What PPC Domain-Containing Protein Asks of a Minibinder

The target is PPC domain-containing protein from Chryseobacterium: MNVSFFEGDLWTARKIENTYVVRLKNLTNMMDGLTDFALNQKINHGKIKGIGTLAEVTLSFFNPSIMKNFNIKFEEKISFSDIFGTVSELDGTPKFHLETTLKRENYTTLAGHLLDARIIGINEFFFYPLETEIIQFKSEMFGFN
The starting minibinder, which serves as the first reference: MIIVTLDDGTEIEFDDNGVVLKIGDKPLTAALYEKDNKLHLEVKDENGEDLVAKDFDNPSSLQ

Modelled complex:
Amino acid sequence: MNVSFFEGDLWTARKIENTYVVRLKNLTNMMDGLTDFALNQKINHGKIKGIGTLAEVTLSFFNPSIMKNFNIKFEEKISFSDIFGTVSELDGTPKFHLETTLKRENYTTLAGHLLDARIIGINEFFFYPLETEIIQFKSEMFGFN
Amino acid sequence: MIIVTLDDGTEIEFDDNGVVLKIGDKPLTAALYEKDNKLHLEVKDENGEDLVAKDFDNPSSLQ
Repeated sequence: MNVSFFEGDLWTARKIENTYVVRLKNLTNMMDGLTDFALNQKINHGKIKGIGTLAEVTLSFFNPSIMKNFNIKFEEKISFSDIFGTVSELDGTPKFHLETTLKRENYTTLAGHLLDARIIGINEFFFYPLETEIIQFKSEMFGFN
Repeated sequence: MIIVTLDDGTEIEFDDNGVVLKIGDKPLTAALYEKDNKLHLEVKDENGEDLVAKDFDNPSSLQ
């Protein structure tokens, strides 16, 4: 079993065979950390799963009646999150499409499209790179991107 | 605190009790409240059109 260790300003990572296990440093902006990691390891396409404690979580929703998005930011600590989705590349920049299920401190559970958060404490993200390119498509009707 | 951002960048801020702390420069009405174990979020324009109408899942249905 081959294990490699990598370190960046915002993260530490281990590569085990073809899988990365990434930990973002405390108080890091989640998307900045994940993006920097993907750039550093030249991950253009793949699946991602994560778990950890988050704060300042921003979710995005779509209102089909007016064909417009809106965001909801929670200025609170989320003691548990389950994150999953994909990473792909657009013009040399990693693009993430993430979904999450959050358990808020008052035990309300929320699910939605995850735009960003701040890391506060324990976290792990698993990257599963793919050799096959995932092409981003625009769709007016289905919101694929 | 909960912050709702519309697609044009307008922000509506609610405290933890659902009281509106800040509403953008537009003539909007906004409400955030709990009813029947759900969190309801509503934002309407001056014509009464729903810009946001979102109910979050009942926590008991996730146990």

Every structure here is modelled, and every verdict on whether a mutation strengthens, weakens or preserves binding is a computed one, not a measurement.

If we make I2S+E49Q, do we lose affinity? Yes, predicted affinity falls a long way, and the reference stays as it is. Binder Ile2, in the first strand, lies against the target's Phe74, while binder Glu49, in a loop, has no lasting contact with the target. With both mutations in place, the model finds no dependable arrangement of the two proteins, so there are no new contacts to read. A likely reason is that serine is too small and too polar to replace isoleucine beside an aromatic ring, though the step does not separate the two changes.

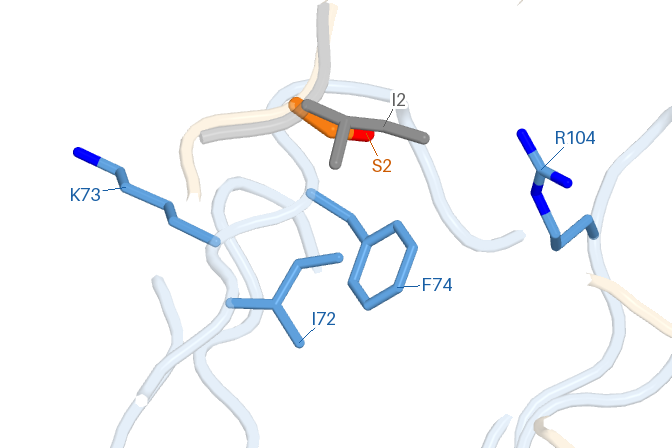
Close-up of I2S, with the old side chain in gray, the new one in orange and the target's Ile72, Lys73, Phe74 and Arg104 in blue. Dashes in these pictures mark polar contacts in a single prediction; some don't hold up in repeat predictions, and the text doesn't count them.

If I3V+K54R were made, would you call the result a stronger or weaker binder? Weaker, by prediction, so neither mutation is kept. Binder Ile3, in the first strand, pairs backbone to backbone with the target's Lys73 and rests its side chain on the target's Glu75. Valine keeps the pairing but loses the Glu75 contact. In the fifth strand, Arg54 still covers the target's Phe61 and Phe70, as Lys54 does, and its side chain adds a hydrogen bond to the backbone of target Phe62. Binder Asp7 also gains a salt bridge with target Lys68. Perhaps the shorter side chain at position 3 costs more than these gains return, but the pair was tested only together.

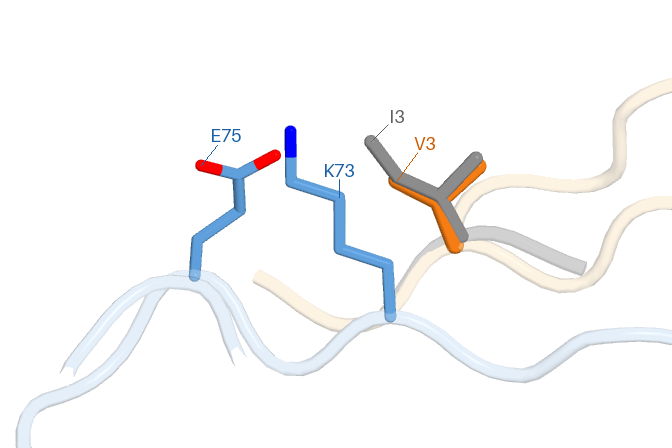
Close-up of I3V beside the target's Lys73 and Glu75.

Should L39Y+K54R+D57G be avoided? Yes, binding is predicted to drop, and the reference is unchanged. Leu39, in the binder's fourth strand, only grazes target Arg104; Tyr39 forms a hydrogen bond with it and lies against target Thr108 and Leu110. Arg54 bonds to the backbone of target Phe62 but gives up its contact with Phe61. Gly57, in a loop, touches the target as lightly as Asp57 does. Nearby, binder Asn58 gains a backbone pairing with target Thr109, while binder Asp7 loses its own with target Asn69. With gains and losses so mixed, the contacts do not settle which mutation does the harm.

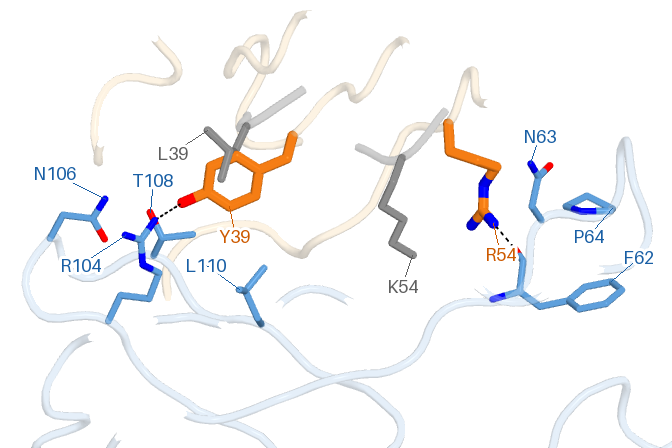
Close-up of L39Y and K54R near the target's Phe62, Asn63, Pro64, Arg104, Asn106, Thr108 and Leu110.

If we make V4A+E34I+L51A, do we lose affinity? Yes, a great deal of it, according to the prediction, and all three mutations are dropped. In the reference, Val4 in the first strand brushes target Asn71 and Ile72, Glu34 in the third strand brushes target Asn106, and Leu51 in the fifth strand uses its backbone to hydrogen-bond with target Asn63. The model cannot place the variant reliably. Two of the changes shrink nonpolar side chains to alanine, which may weaken the binder's packing, but the blame cannot be divided among the three.

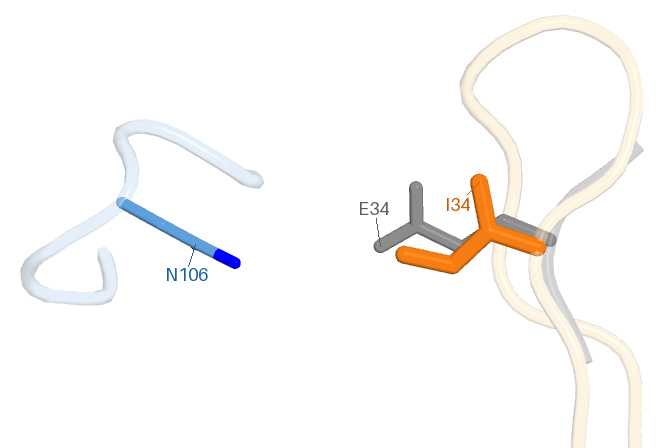
Close-up of E34I near the target's Asn106, with the variant laid onto the earlier design's pose.

If N37D+K54V+L62F were made, would you call the result a stronger or weaker binder? Neither; it is predicted to be comparable to before, and the reference stays. Val54 still lies against the target's Phe61 and Phe70, just as Lys54 does. The two loop changes add little: Asp37 brushes target Thr108, and Phe62 of the binder brushes Phe62 of the target. A reasonable inference is that a nonpolar valine suits the two aromatic rings well enough to stand in for the longer lysine.

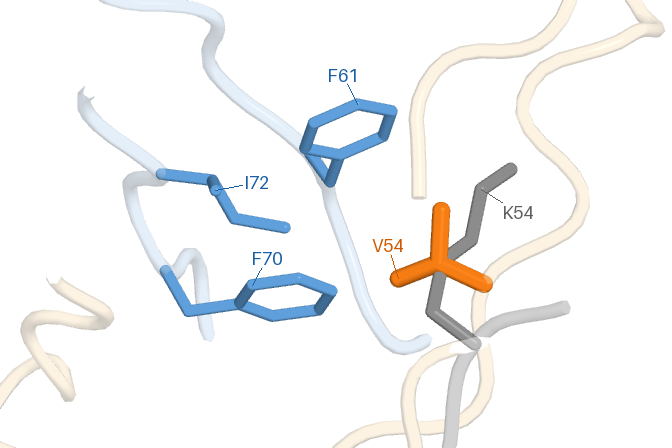
Close-up of K54V beside the target's Phe61, Phe70 and Ile72.

Should I3N+L6H be avoided? Yes, predicted binding drops sharply, and the reference is kept. Both residues belong to the binder's first strand. Ile3 pairs with target Lys73 through its backbone and covers target Glu75 with its side chain; Leu6 lightly touches target Asn69 and Phe70. Once both are changed, no trustworthy pose emerges. Each mutation swaps a nonpolar side chain for a polar one, and that loss of greasy surface is a plausible cause, though the two are not tested apart.

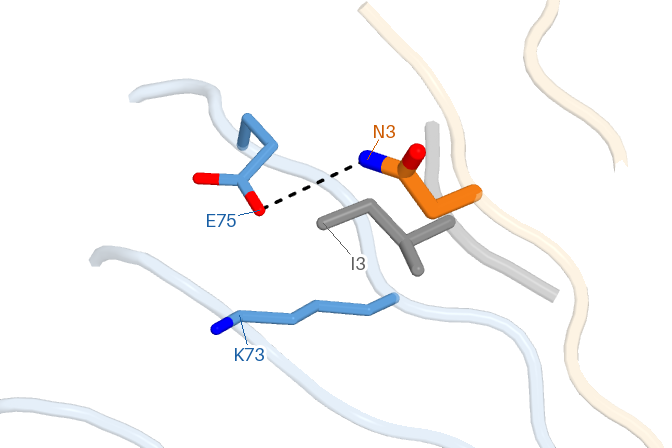
Close-up of I3N beside the target's Lys73 and Glu75.

If we make E34V+L41E, do we lose affinity? Yes, the predicted loss is large, and the reference carries on unaltered. Glu34 makes only light contact with target Asn106, while Leu41, in the binder's fourth strand, sits against target Ile72. The variant's position on the target cannot be modelled with confidence. A charged glutamate is a poor partner for a nonpolar isoleucine, which may explain much of the fall, but E34V could contribute too.

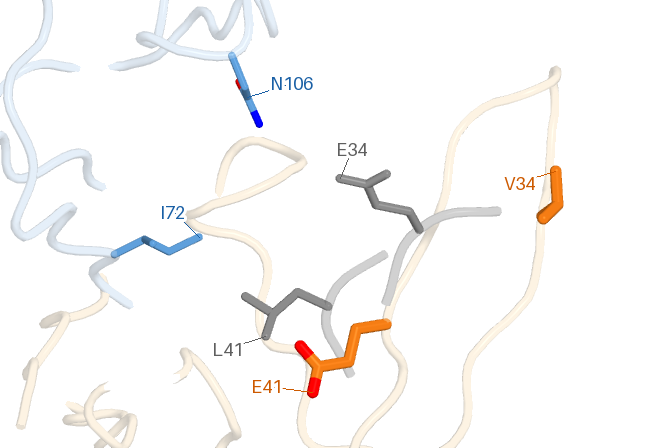
Close-up of E34V and L41E near the target's Ile72 and Asn106, with the variant laid onto the earlier design's pose.

If V4F+L51I+P59V were made, would you call the result a stronger or weaker binder? Much weaker, by prediction, so the reference holds. Val4 brushes target Asn71 and Ile72, Leu51 holds target Asn63 through its backbone, and Pro59, in a loop, brushes target Thr108. All three replacements are nonpolar, yet the model gives no reliable complex. Phenylalanine may be too bulky for position 4, but the contacts cannot confirm it.

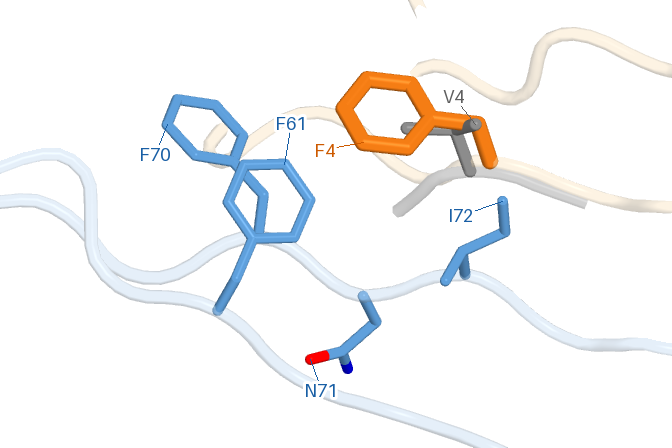
Close-up of V4F near the target's Phe61, Phe70, Asn71 and Ile72.

Should I3M+K54R+F56V be avoided? Yes, binding is predicted to drop, and none of the three is carried forward. Met3 keeps the backbone pairing with target Lys73 but loses the contact with Glu75. Arg54 keeps Phe61 and Phe70 and adds a side-chain hydrogen bond to the backbone of target Phe62. Phe56, in the fifth strand, lies against target Phe61, Ile72 and Leu110; Val56 no longer reaches Leu110. Elsewhere, binder Asp7 exchanges its backbone pairing with target Asn69 for a salt bridge with Lys68, and binder Pro59 settles on target Ala111. The smaller side chain at position 56 is one likely cost, among changes that are not separated.

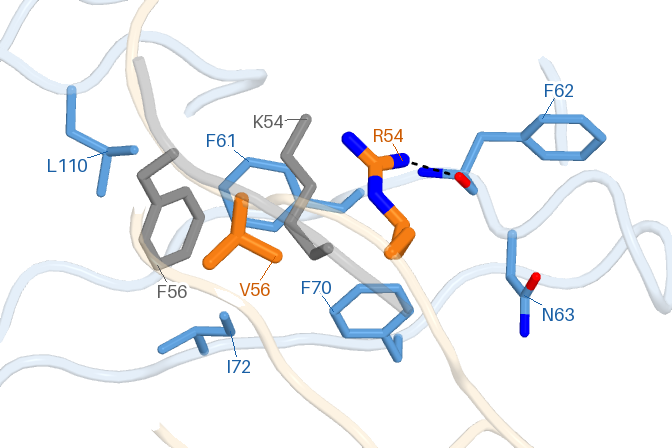
Close-up of F56V and K54R near the target's Phe61, Phe62, Asn63, Phe70, Ile72 and Leu110.

If we make M1K+L6Y, do we lose affinity? Yes, predicted affinity falls heavily, and the reference remains. Yet the modelled contacts look richer. Lys1 keeps Met1's backbone pairing and packing with target Glu75 and adds a salt bridge to it. Tyr6 lies against target Phe70, which Leu6 only grazes, and binder Asp7 gains contacts with target Asn69. Nothing in this list explains the fall, a reminder that more contacts need not mean a better predicted binder.

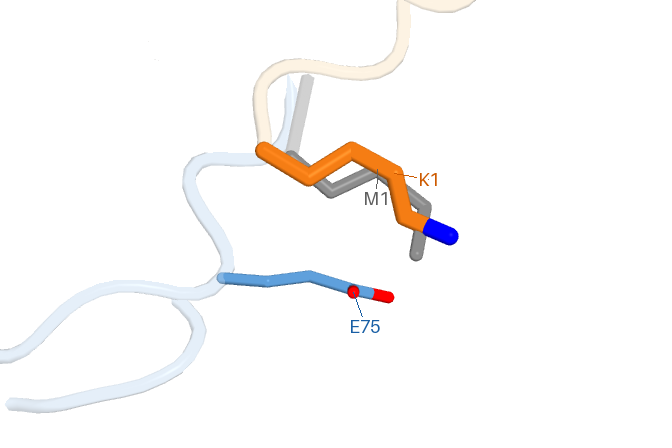
Close-up of M1K beside the target's Glu75.

If I3V+L51S were made, would you call the result a stronger or weaker binder? Weaker, the prediction says, and the reference is not replaced. Val3 again keeps the pairing with target Lys73 and loses the Glu75 contact. Ser51 loses the backbone hydrogen bond to target Asn63, leaving only slight contact there and with Ile66, and binder Lys54 lets go of target Phe61. The small, polar serine may hold this edge less well than leucine, but I3V is present as well.

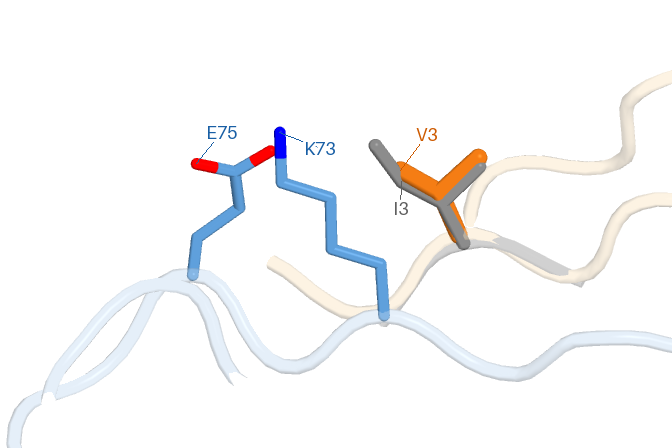
Close-up of I3V beside the target's Lys73 and Glu75.

Should L41Y+V52I be avoided? Yes, binding is predicted to drop steeply, and the reference stays put. Leu41 rests on target Ile72, and Val52, in the fifth strand, rests on target Phe70. Both replacements are larger than the residues they displace, and no dependable pose results. Crowding is a fair guess, but it remains a guess, since neither mutation is tried alone.

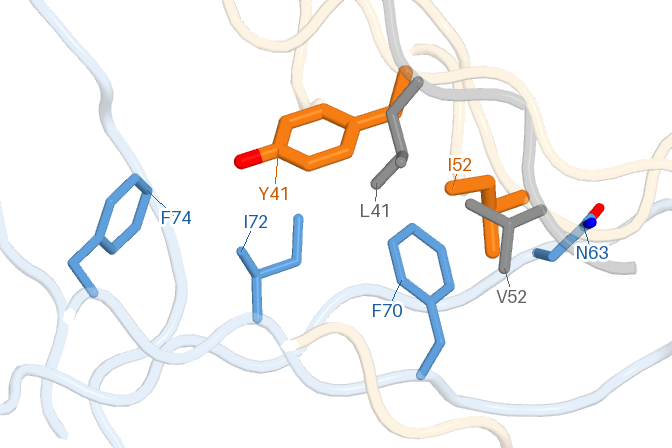
Close-up of V52I and L41Y near the target's Asn63, Phe70, Ile72 and Phe74.

If we make N37K+A53N+N58D, do we lose affinity? No, we are predicted to gain it, and all three mutations enter the new reference. Position 37, in a loop, and position 53, in the fifth strand, have no lasting contact with the target before or after. Asp58, in a loop, brushes target Thr109, where Asn58 has no steady contact. So slight a touch hardly accounts for the gain, and the contacts leave its source open.

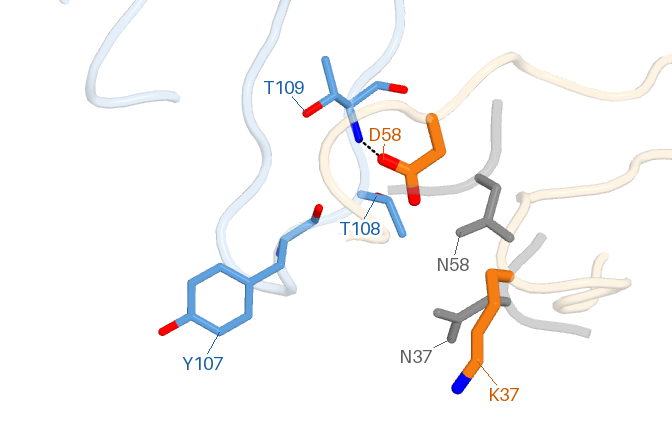
Close-up of N58D and N37K near the target's Tyr107, Thr108 and Thr109.

If L41P+L51K+D57N were made on this new reference, would you call the result a stronger or weaker binder? Far weaker, by prediction, so the reference is untouched. Here Leu41 lies against target Phe70, Leu51 bonds to target Asn63 through its backbone, and Asp57 lightly touches target Thr109 and Leu110. The variant has no pose worth trusting. Proline generally fits badly inside a strand, which is one probable reason, though lysine at position 51 may also do damage.

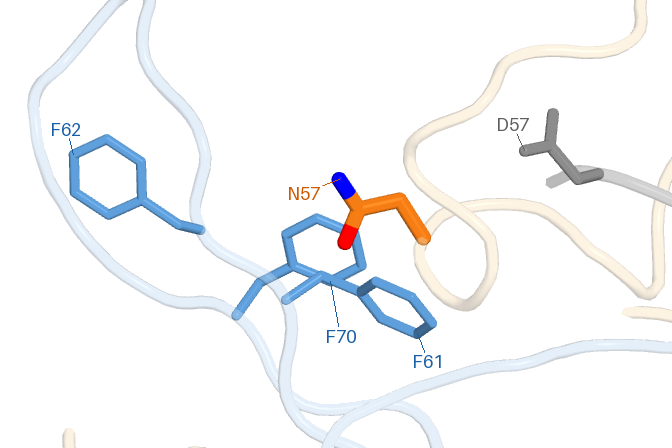
Close-up of D57N, laid onto the earlier design's pose, with the target's Phe61, Phe62 and Phe70.

Should L41Q+D58Q be avoided? Yes, predicted binding drops severely, and both mutations are left out. Leu41 loses its nonpolar side chain, which rests on target Phe70, and Asp58 loses its charge beside target Thr109. Again the complex cannot be modelled reliably. Polar glutamine is a weak substitute for leucine against an aromatic ring, so position 41 is a reasonable suspect, but not a proven one.

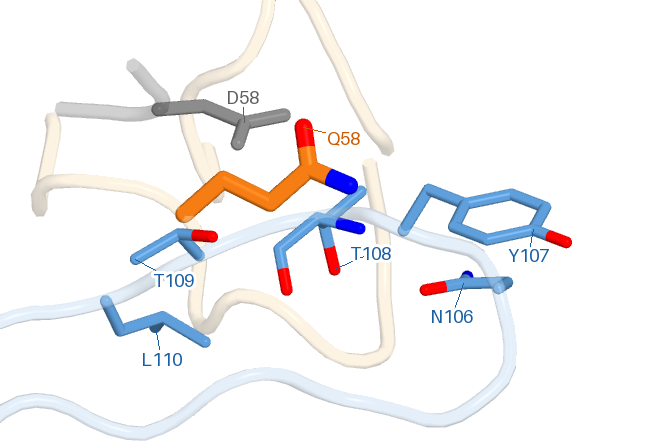
Close-up of D58Q, laid onto the earlier design's pose, near the target's Asn106, Tyr107, Thr108, Thr109 and Leu110.

If we make D7S+D50Q+D57E, do we lose affinity? No, affinity is predicted to hold about level, and the reference is retained. Asp7, in a loop, lies against target Lys68 and forms a salt bridge with it. Ser7 stays against Lys68, loses the salt bridge and gains a backbone pairing with target Asn69. Gln50 touches target Ile66 as lightly as Asp50 does, and Glu57 adds a light touch on Ala111 to those on Thr109 and Leu110. Binder Asp58 also settles more firmly on Thr109. Perhaps the new contacts offset the lost charge pairing.

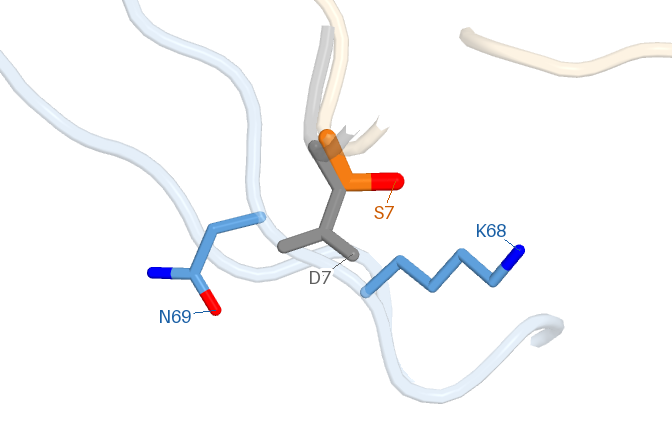
Close-up of D7S beside the target's Lys68 and Asn69.

If L32A+S60A were made, would you call the result a stronger or weaker binder? Stronger, by prediction, and both mutations join the reference. Neither position 32, in the third strand, nor position 60, in a loop, has lasting contact with the target before or after. The changes appear elsewhere: binder Glu34 hydrogen-bonds to target Asn106, Leu41 rests on Ile72 and Glu49 rests on Ile66, while binder Ile2 and Val4 lose contact with Ile72. Binder Asp16 is also no longer close to the like-charged target Glu76, and that eased repulsion may help.

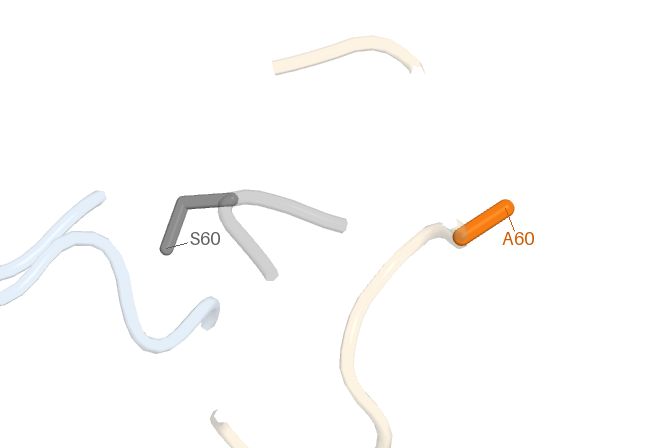
Close-up of S60A, with the old binder laid onto the new pose and no target residue close enough to be drawn.

Should E34I+K54I be avoided? Yes, binding is predicted to drop, and the reference stands. Glu34 now hydrogen-bonds to target Asn106 and Thr108; Ile34 cannot do so with its side chain and lies against Tyr107 instead. Lys54 covers target Phe61, Phe70 and Ile72, but Ile54 keeps only Phe61. Binder Leu39 loses target Phe74, and binder Asp16 again sits near target Glu76. Losing the polar partner at position 34 is a likely part of the cost, alongside the reduced cover at 54.

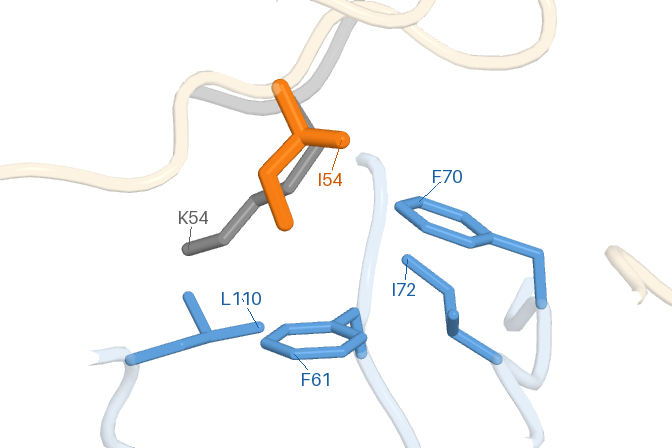
Close-up of K54I near the target's Phe61, Phe70, Ile72 and Leu110.

If we make L39A+K54E, do we lose affinity? Yes, the predicted fall is large, and neither mutation is adopted. Leu39 lies against target Phe74, and Ala39 has no lasting contact at all. Glu54 keeps Phe61 and Phe70 but loses Ile72. The disturbance spreads: binder Glu34 loses its bond to target Asn106, Leu41 leaves Ile72, Phe56 leaves Phe61, and Asp16 returns to the neighborhood of Glu76. Alanine is simply too small to replace leucine's cover, which may explain part of the result.

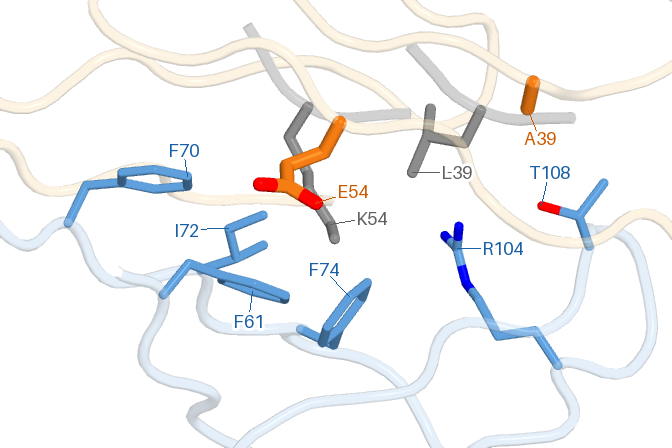
Close-up of K54E and L39A near the target's Phe61, Phe70, Ile72, Phe74, Arg104 and Thr108.

The best design overall is therefore the starting one plus L32A, N37K, A53N, N58D and S60A, and it is predicted to bind far better than the start: MIIVTLDDGTEIEFDDNGVVLKIGDKPLTAAAYEKDKKLHLEVKDENGEDLVNKDFDDPASLQ

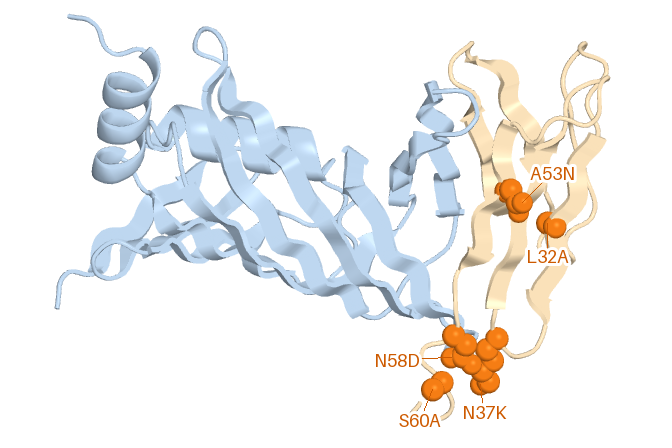
The whole final complex, with the target in pale blue, the binder in pale orange and the side chains that differ from the start shown as orange spheres.

What, then, does this target want from a binder? The predictions favor a first strand that pairs by backbone with target Glu75, Lys73 and Asn71, and continues to Asn69 through Asp7. Along it, they favor isoleucine at positions 2 and 3. Valine and methionine at 3 keep the pairing but lose the Glu75 contact, and every step that changes position 3 is predicted to be weaker, always with another mutation present.

Against the target's nonpolar patch of Phe61, Phe70, Ile72 and Phe74, they favor leucine at 39 and 41, valine at 52 and phenylalanine at 56. Position 41 looks especially strict: glutamate, tyrosine, proline and glutamine all appear in steps with large predicted losses, though never alone. At 54, lysine serves well and valine seems tolerable, while arginine, isoleucine and glutamate appear only in weaker combinations. Leucine is the safer choice at 51, where the backbone holds target Asn63.

At the polar edge, glutamate at 34 suits target Asn106 and Thr108, and position 7 seems to accept aspartate or serine beside Lys68. Finally, both predicted gains come from groups of mutations mostly away from the target, so positions outside the interface deserve attention too. What the predictions advise against is polar, undersized or oversized replacements in the nonpolar core, and judging a design by its number of contacts alone.